# A helical minibinder against an Acidithrix MarR family protein

The starting design was a 66-residue minibinder, two helices joined by a loop, set against a MarR family protein from Acidithrix. All structures and binding outcomes here were computed, and none was checked by experiment.

Target sequence: MLNEGIWLNQREQNAWRKFLTLNALLMSRLDADLVAAHSISLAEYEVLVHLSEALGGTMRMSALANACFVSRSGLTRRLEHMVAAGFVEKTTCPTDRRGMNATITPLGFDKLNEAAPTHVNGVRRYFLSKYDEADLDILTIFVDRPIEELESVAVATSECDSARCPSLS

Starting binder: DLEERVAEVLEQFARSVAFIAGRYESGRISEETAIFWLRRQARNAVRALERVEREDRRRRRRRHHQ

Structure prediction before any mutation:
Amino acid sequence: MLNEGIWLNQREQNAWRKFLTLNALLMSRLDADLVAAHSISLAEYEVLVHLSEALGGTMRMSALANACFVSRSGLTRRLEHMVAAGFVEKTTCPTDRRGMNATITPLGFDKLNEAAPTHVNGVRRYFLSKYDEADLDILTIFVDRPIEELESVAVATSECDSARCPSLS
Amino acid sequence: DLEERVAEVLEQFARSVAFIAGRYESGRISEETAIFWLRRQARNAVRALERVEREDRRRRRRRHHQ
Repeated sequence: MLNEGIWLNQREQNAWRKFLTLNALLMSRLDADLVAAHSISLAEYEVLVHLSEALGGTMRMSALANACFVSRSGLTRRLEHMVAAGFVEKTTCPTDRRGMNATITPLGFDKLNEAAPTHVNGVRRYFLSKYDEADLDILTIFVDRPIEELESVAVATSECDSARCPSLS
Repeated sequence: DLEERVAEVLEQFARSVAFIAGRYESGRISEETAIFWLRRQARNAVRALERVEREDRRRRRRRHHQ
């Protein structure tokens, strides 16, 4: 159906506003729960998850920034507290001295696993429990549509960064 | 070189397995948590090997055209 004006129509506005509202409320509540129970933010929790999933617990800083959907400078700021707390170490890339790697520590791994039940319970309680299995399948299909397009842009951008420090992440 | 890149992936995977096993044996994580992370590491190792293979085929095609 063609959009005939510069403004969103009623159906489009409703869907878009509800998506924005859901995202804001959900992210804020998940963050508040992690901070209250574990003294880490949702953003810091995401870093720990990505690093724990990476082989060897290590990622290039550029790859980690891409995975977290932030700039390199944004990632560096996010990591300041985590490095100071001993959850993450930064090291130079073995094959490119100008490259930096981030590696999860044993303390960071323990912190992630202590915090994970809080986060998983929140995601289930606040969001997933509202849907049966058929609803979740439909939701996955619906969100995959725009994600596929948006991820193709992100992958093309990250290819330049990975060429400078062949993967240890 | 393909052999070196495969070895790097296997070394990273072995270190991850040893780390997870150590956390489990010391009582820092449950059986359920250890299994969860081992499954994820195995999947990521397969993905990494597939990427190495694709990059090797792309490199060979570039040399073939030169």

The binder's Gln12, Phe13, Gln41, Asn44 and Ala45 gathered around Leu55, in a loop of the target. Ser16, Gln41 and Asn44 hydrogen-bonded to the target backbone between Ser52 and Gly56, while Arg40 formed a salt bridge with target Glu53. On a neighboring target helix, Phe109 met the binder's Phe19, Arg23 and Ile29, and Asp110 paired with the binder's Arg23 and Arg28. Trp37 spanned both regions.

Each mutant was made from the current lead, the best design up to that point, and compared with it. Residues below belong to the binder unless assigned to the target.

## Around target Phe109 and Asp110

The first mutant combined Phe19 to Glu with Arg40 to Gly, and was predicted to underperform the current lead by a wide margin. No reliable binding mode emerged. In the first helix, Phe19 had rested on target Pro106 and Phe109, a nonpolar surface ill suited to a carboxylate. In the second, glycine gave up the salt bridge to target Glu53 and may have loosened the helix.

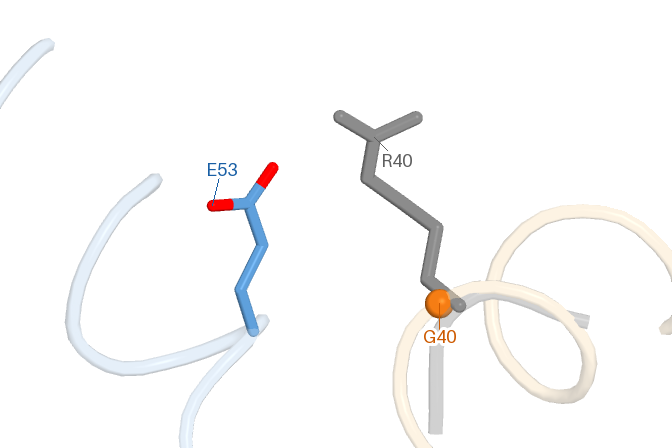
Arg40 to Gly near target Glu53, overlaid on the earlier pose, with the old side chain gray, the new one orange and target residues blue. In every panel, a dashed line is a polar contact in that particular model; only those that persist from model to model count as bonds in the text.

The mutant with Arg28 to Glu and Ala45 to Ser showed far poorer predicted binding. Arg28 had reached from the loop to target Asp110, and reversing its charge probably turned attraction into repulsion. Serine brought a hydroxyl to where Ala45 had touched target Leu55. The complex could not be placed with confidence, leaving both explanations tentative.

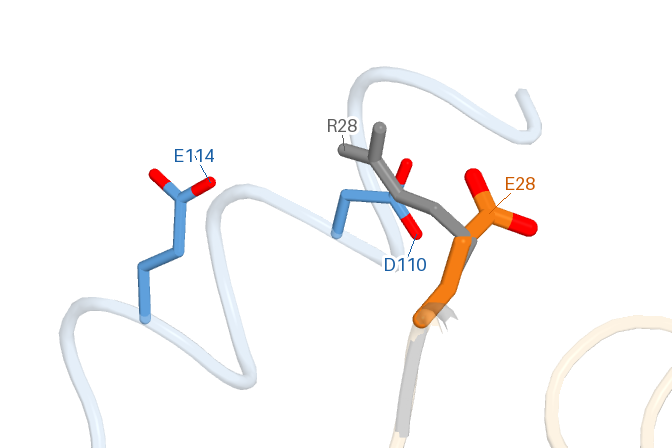
Arg28 to Glu near target Asp110 and Glu114, overlaid on the earlier pose.

Together, Ser16 to Glu and Phe19 to Val sharply reduced predicted binding. The pose became uncertain. Ser16 had hydrogen-bonded to the backbone of target Gly56, a close approach that longer, charged glutamate may not fit. Valine remained hydrophobic but probably lacked the reach to cover target Pro106 and Phe109.

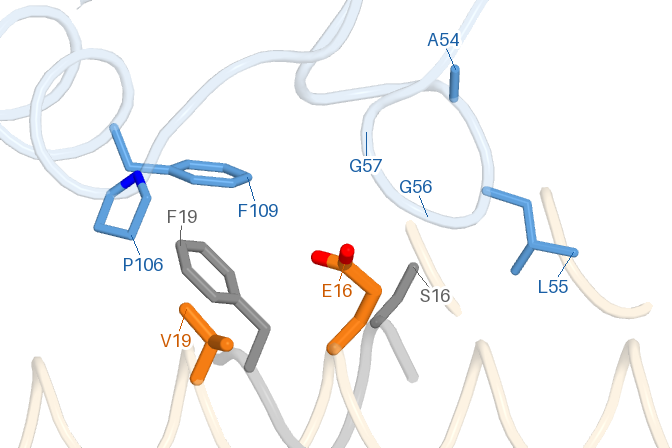
Ser16 to Glu and Phe19 to Val, with target Ala54 to Gly57, Pro106 and Phe109.

With Ile29 to Ser, Trp37 to Tyr and Arg51 to Leu installed, the design was a much inferior binder in the model. It found no dependable position. Trp37 had lain against target Ser52, Glu53, Phe109 and Leu112 and hydrogen-bonded to target Asn113, a span tyrosine would struggle to match. Serine removed the bulk that Ile29 had set against target Phe109 and Asn113. Arg51 had made no lasting contact, so it was the less likely cause.

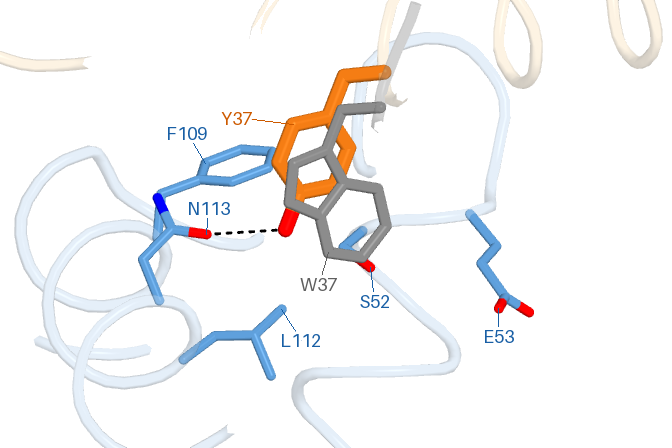
Trp37 to Tyr among target Ser52, Glu53, Phe109, Leu112 and Asn113.

## The target's Leu55 loop

Between the current lead and the mutant with Asn44 to Thr and Ala48 to Glu, the better predicted binder was the mutant. Thr44, in the second helix, kept both the hydrogen bond to the backbone of target Glu53 and the contact with target Leu55, as suits a side chain bearing a hydroxyl and a methyl. Ala48 had only grazed that leucine, whereas Glu48 lay against it, presumably through its methylene groups. Both substitutions were carried forward, their separate contributions unknown.

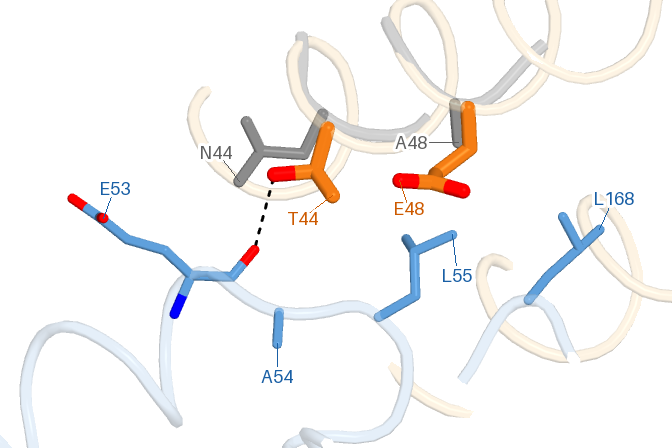
Asn44 to Thr and Ala48 to Glu, with target Glu53, Ala54, Leu55 and Leu168.

A mutant carrying Gln12 to Met, Arg28 to Val and Arg40 to Glu fell far behind the current lead in the prediction. No credible complex formed. Gln12 had touched target Leu55 and Ser169, and methionine is of similar size. The charges offered a likelier explanation: valine removed a cation beside target Asp110, and Glu40 would have faced another acid, target Glu53.

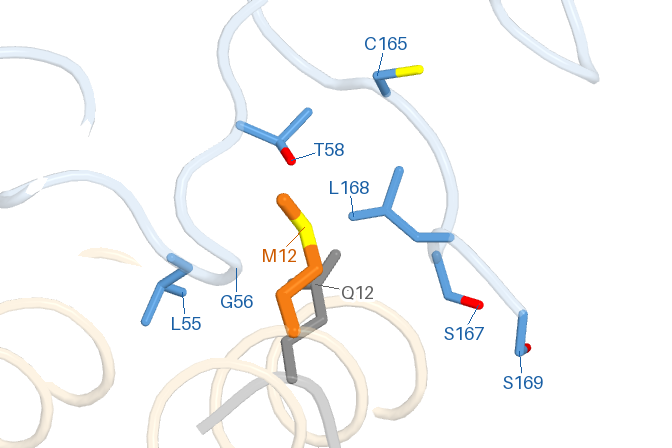
Gln12 to Met near target Leu55, Gly56, Leu168 and Ser169.

The Gln12 to Phe, Ala45 to Pro mutant showed much weaker predicted binding. Its placement was unreliable. Ala45 had only brushed target Leu55 in the current lead, but it lay within the second helix, where proline breaks backbone hydrogen bonding. A rigid ring at position 12 may also have crowded target Leu55 and Ser169.

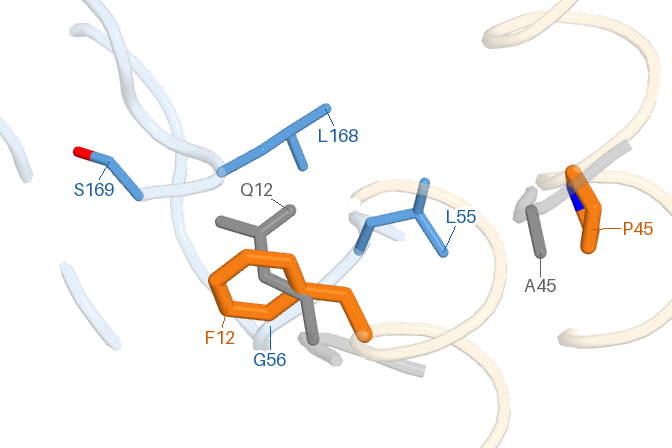
Gln12 to Phe and Ala45 to Pro, with target Leu55, Gly56, Leu168 and Ser169.

## The Pro106 patch and the target backbone

The effect of Phe19 to Ser, Arg28 to Lys and Arg58 to Lys was a large drop in predicted binding. The binder had no well-defined pose. Both lysines preserved charge, although Lys28 might not have met target Asp110 as arginine had, and Arg58 had lacked a steady partner. The most drastic change was serine, too small and polar to cover target Pro106 and Phe109.

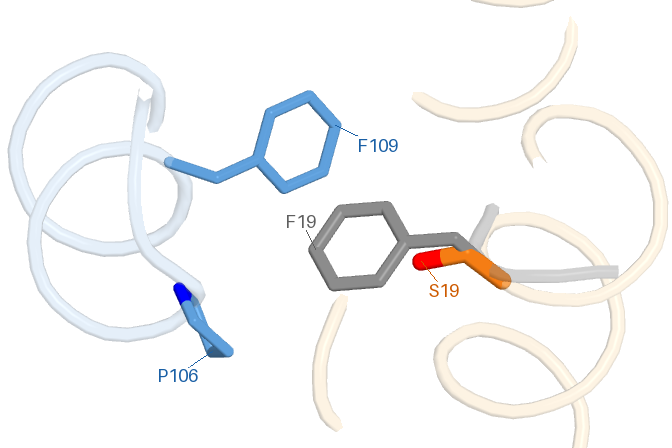
Phe19 to Ser near target Pro106 and Phe109, overlaid on the earlier pose.

With Phe19 to Gly, Glu48 to Lys and Arg58 to Gln in place, the binder was expected to be far inferior. Again the docking was uncertain. Glycine left no side chain for target Pro106 and Phe109, and Lys48 reversed the charge of a residue lying on target Leu55. Position 58 had been outside the interface. The loss of Phe19 was the recurring suspect, though it was never changed alone.

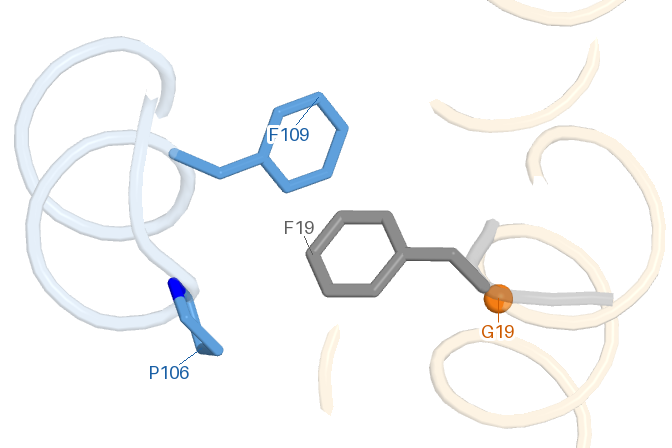
Phe19 to Gly near target Pro106 and Phe109, overlaid on the earlier pose.

Of the current lead and the Ser16 to Asn, Thr44 to His mutant, the prediction strongly favored the lead. The mutant sat differently. Asn16 touched target Phe109 and hydrogen-bonded to target Asp110 and Asn113, while His44 met target Pro106. The old bonds from these positions to the backbone of target Gly56 and Glu53 were gone, suggesting that the larger side chains did not fit the original site.

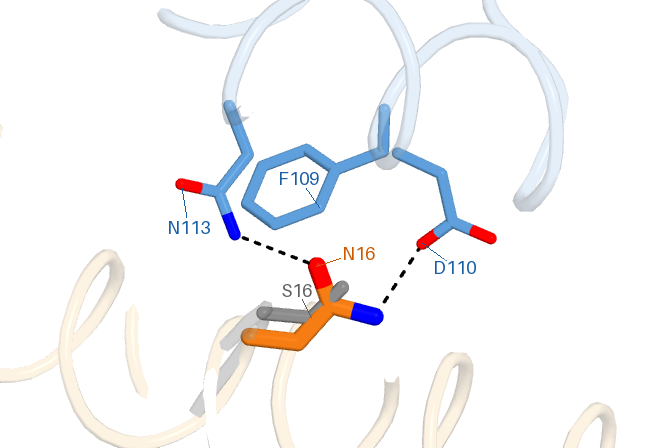
Ser16 to Asn with target Phe109, Asp110 and Asn113, the old binder overlaid on the new pose.

The mutant pairing Gln41 to Asn with Ala45 to Val was predicted to perform like the current lead. The shorter Asn41 kept hydrogen bonds to the backbone of target Ser52 and Glu53, but lost the bond to target Ala54 and the contact with target Leu55. Val45 pressed on that leucine more fully than alanine had. Loss and gain may have canceled, and the lead was retained.

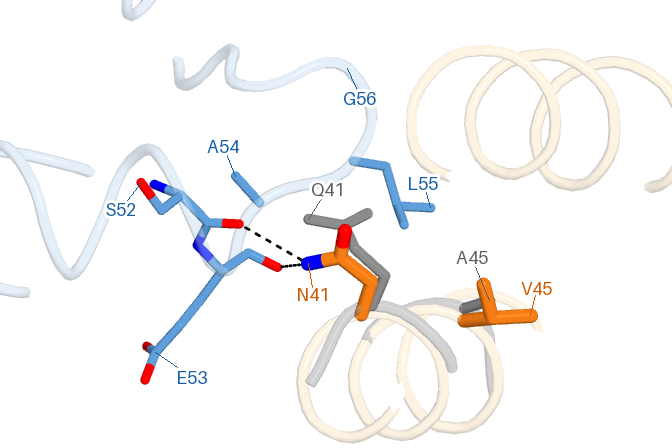
Gln41 to Asn and Ala45 to Val beside target Ser52 to Gly56.

The Phe19 to Glu, Thr44 to Ala and Arg58 to Glu mutant showed far poorer computed binding. It lacked a trustworthy pose. Glutamate again replaced the ring on target Pro106 and Phe109, while alanine had no hydroxyl to offer the backbone of target Glu53. Arg58 had held no target residue, so those two changes were the more plausible causes.

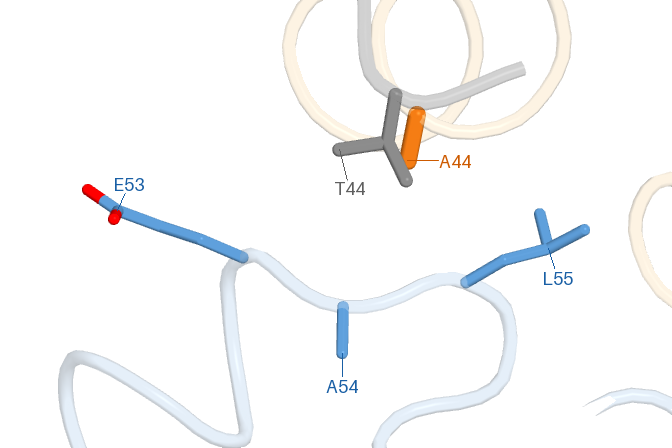
Thr44 to Ala beside target Glu53, Ala54 and Leu55.

Gln41 to Val with Thr44 to Arg greatly reduced predicted binding. No convincing arrangement was found. Both original residues had touched target Leu55 and hydrogen-bonded to the target backbone, Gln41 from Ser52 to Ala54 and Thr44 at Glu53. Valine's side chain cannot make such bonds, and arginine was probably too long for so close an approach.

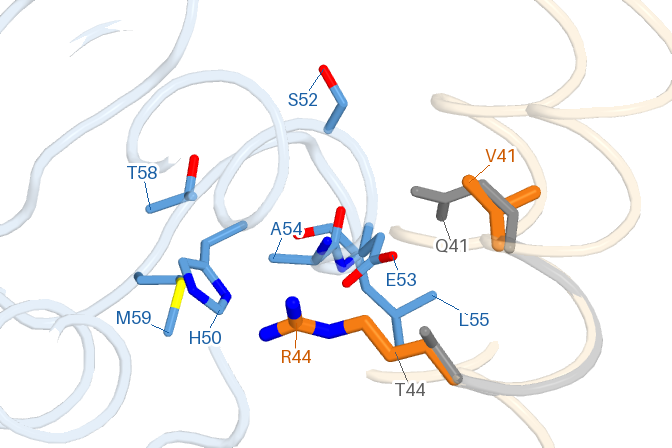
Gln41 to Val and Thr44 to Arg near target Ser52 to Leu55, overlaid on the earlier pose.

## The rim of the interface

With Arg5 to Ile, Arg40 to Lys and Glu48 to Leu installed, the design was an inferior binder by prediction. The contacts did not explain why. Lys40 kept the salt bridge to target Glu53, Leu48 still lay on target Leu55, and position 5 stayed clear of the target. Preserving a type of contact did not guarantee an equally good interface.

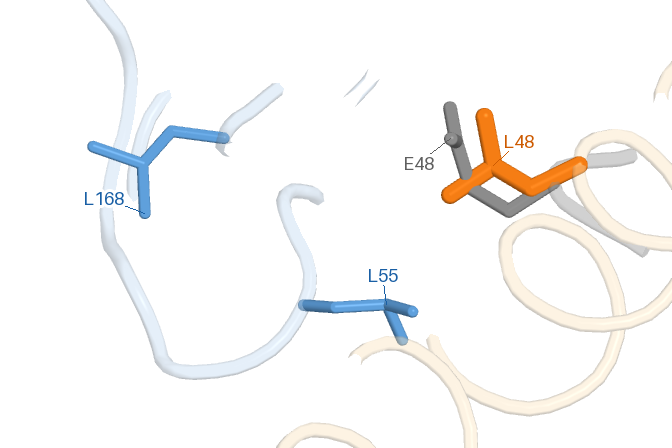
Glu48 to Leu beside target Leu55 and Leu168.

Between the current lead and the Gln12 to Leu, Phe13 to Tyr mutant, the better modeled binder was the mutant. Both first-helix positions still touched target Leu55, although Leu12 lost the contact with target Ser169. Leucine plausibly offered a better nonpolar partner than an amide, while tyrosine kept the aromatic ring and added a hydroxyl. The pair passed into the new lead, with neither tested alone.

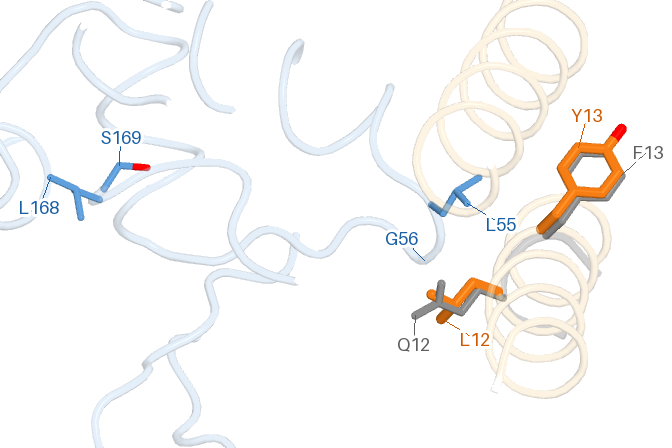
Gln12 to Leu and Phe13 to Tyr, with target Leu55, Gly56, Leu168 and Ser169.

A mutant with Val9 to Ile, Ile35 to Glu and Gln41 to Asn was predicted to outperform the current lead. Ile9 only skimmed target Leu55, as valine had, and position 35 remained off the interface. Asn41 again bonded to the backbone of target Ser52 and Glu53 but gave up target Ala54 and Leu55. Glu48 also left that leucine, and in this design formed a salt bridge with target Arg164. That pairing may have helped, but the substituted residues' own contacts did not explain the gain. All three substitutions were carried forward.

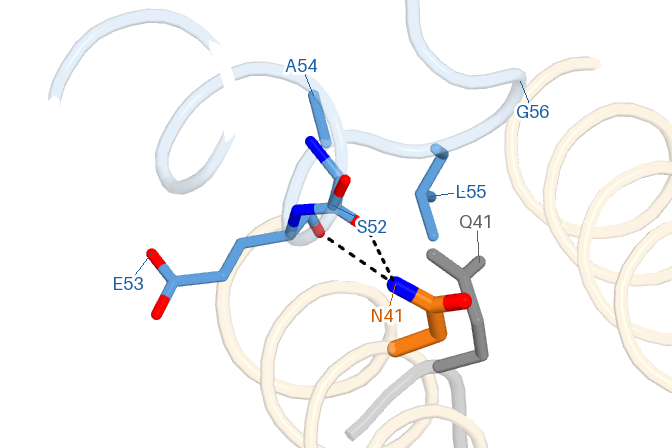
Gln41 to Asn beside target Ser52 to Gly56.

The Arg5 to Ala, Arg51 to Ile mutant showed essentially unchanged predicted binding. Position 5 had no stable partner before or after. Arg51 had sat near the like-charged target Arg164, and isoleucine removed that proximity without making a contact. Any repulsion at this edge was probably weak, and the current lead stayed.

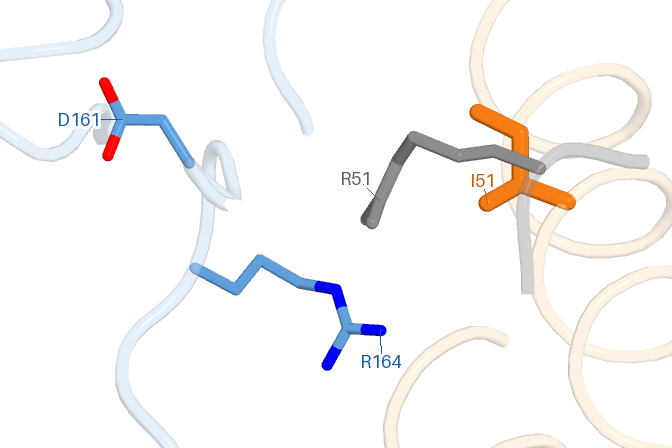
Arg51 to Ile near target Asp161 and Arg164.

## The two flanks of the site

Ile20 to Met and Arg28 to Met together cut predicted binding severely. The binder shifted to another pose. Position 20, in the first helix, went from grazing target Phe109 to grazing target Ser52 and Glu53. Neutral Met28 could not keep the salt bridge to target Asp110 and settled on target Asn113 and Pro117. That bridge may have helped hold the binder in register.

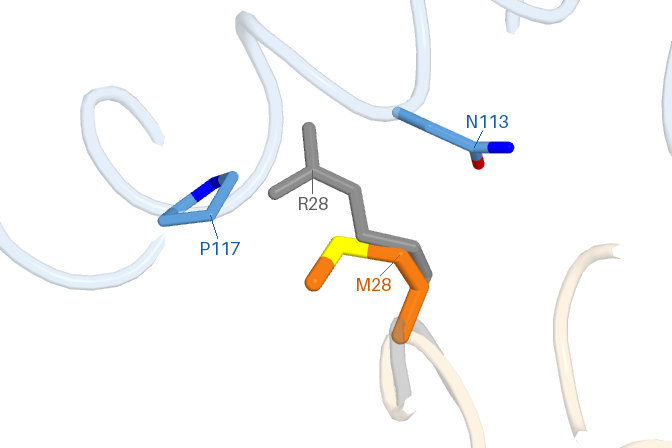
Arg28 to Met with target Asn113 and Pro117, the old binder overlaid on the new pose.

With Glu11 to Asp, Leu12 to Phe and Arg58 to Ser installed, the design was a far inferior binder in the prediction. Its position could not be resolved confidently. Of the original residues, only Leu12 had held a steady contact, with target Leu55, so crowding by phenylalanine was a reasonable inference. Aspartate and serine might also have weakened their helices.

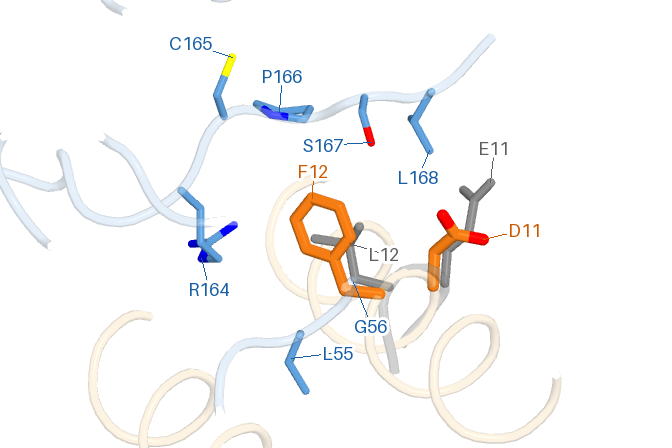
Leu12 to Phe and Glu11 to Asp near target Leu55, Gly56 and Arg164 to Leu168, overlaid on the earlier pose.

## The interface as a whole

The best design carried Val9 to Ile, Gln12 to Leu, Phe13 to Tyr, Ile35 to Glu, Gln41 to Asn, Asn44 to Thr and Ala48 to Glu. Its interface was modeled with confidence, and its predicted binding far exceeded that of the start.

Final binder: DLEERVAEILELYARSVAFIAGRYESGRISEETAEFWLRRNARTAVRELERVEREDRRRRRRRHHQ

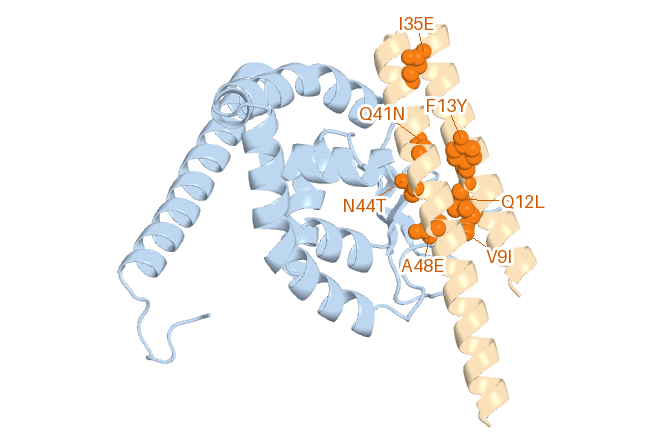
The final complex, with the target pale blue, the binder pale orange and side chains that differ from the start as orange spheres.

Since substitutions always came in groups, each positional preference is an inference. On the target's helical face, the predictions favored large aromatics: Phe19 over Pro106 and Phe109, and Trp37 reaching from Ser52 to Asn113, with hydrophobic Ile29 alongside. They favored positive charges opposite the target's acids, with Arg23 and Arg28 at Asp110 and Arg40 at Glu53.

Around target Leu55, they favored nonpolar contact from Leu12, Tyr13 and a small residue at 45. The adjoining target backbone was best served by compact hydrogen-bonding side chains, namely Ser16, Asn41 and Thr44, and at the rim Glu48 complemented target Arg164.

The predictions disfavored designs that shrank or charged position 19, stripped the positive charge from 28 or 40, enlarged 16 or 44, put phenylalanine at 12, or placed proline in the second helix. The favored designs kept the aromatic and arginine contacts intact while refining the fit around the target's Leu55 loop.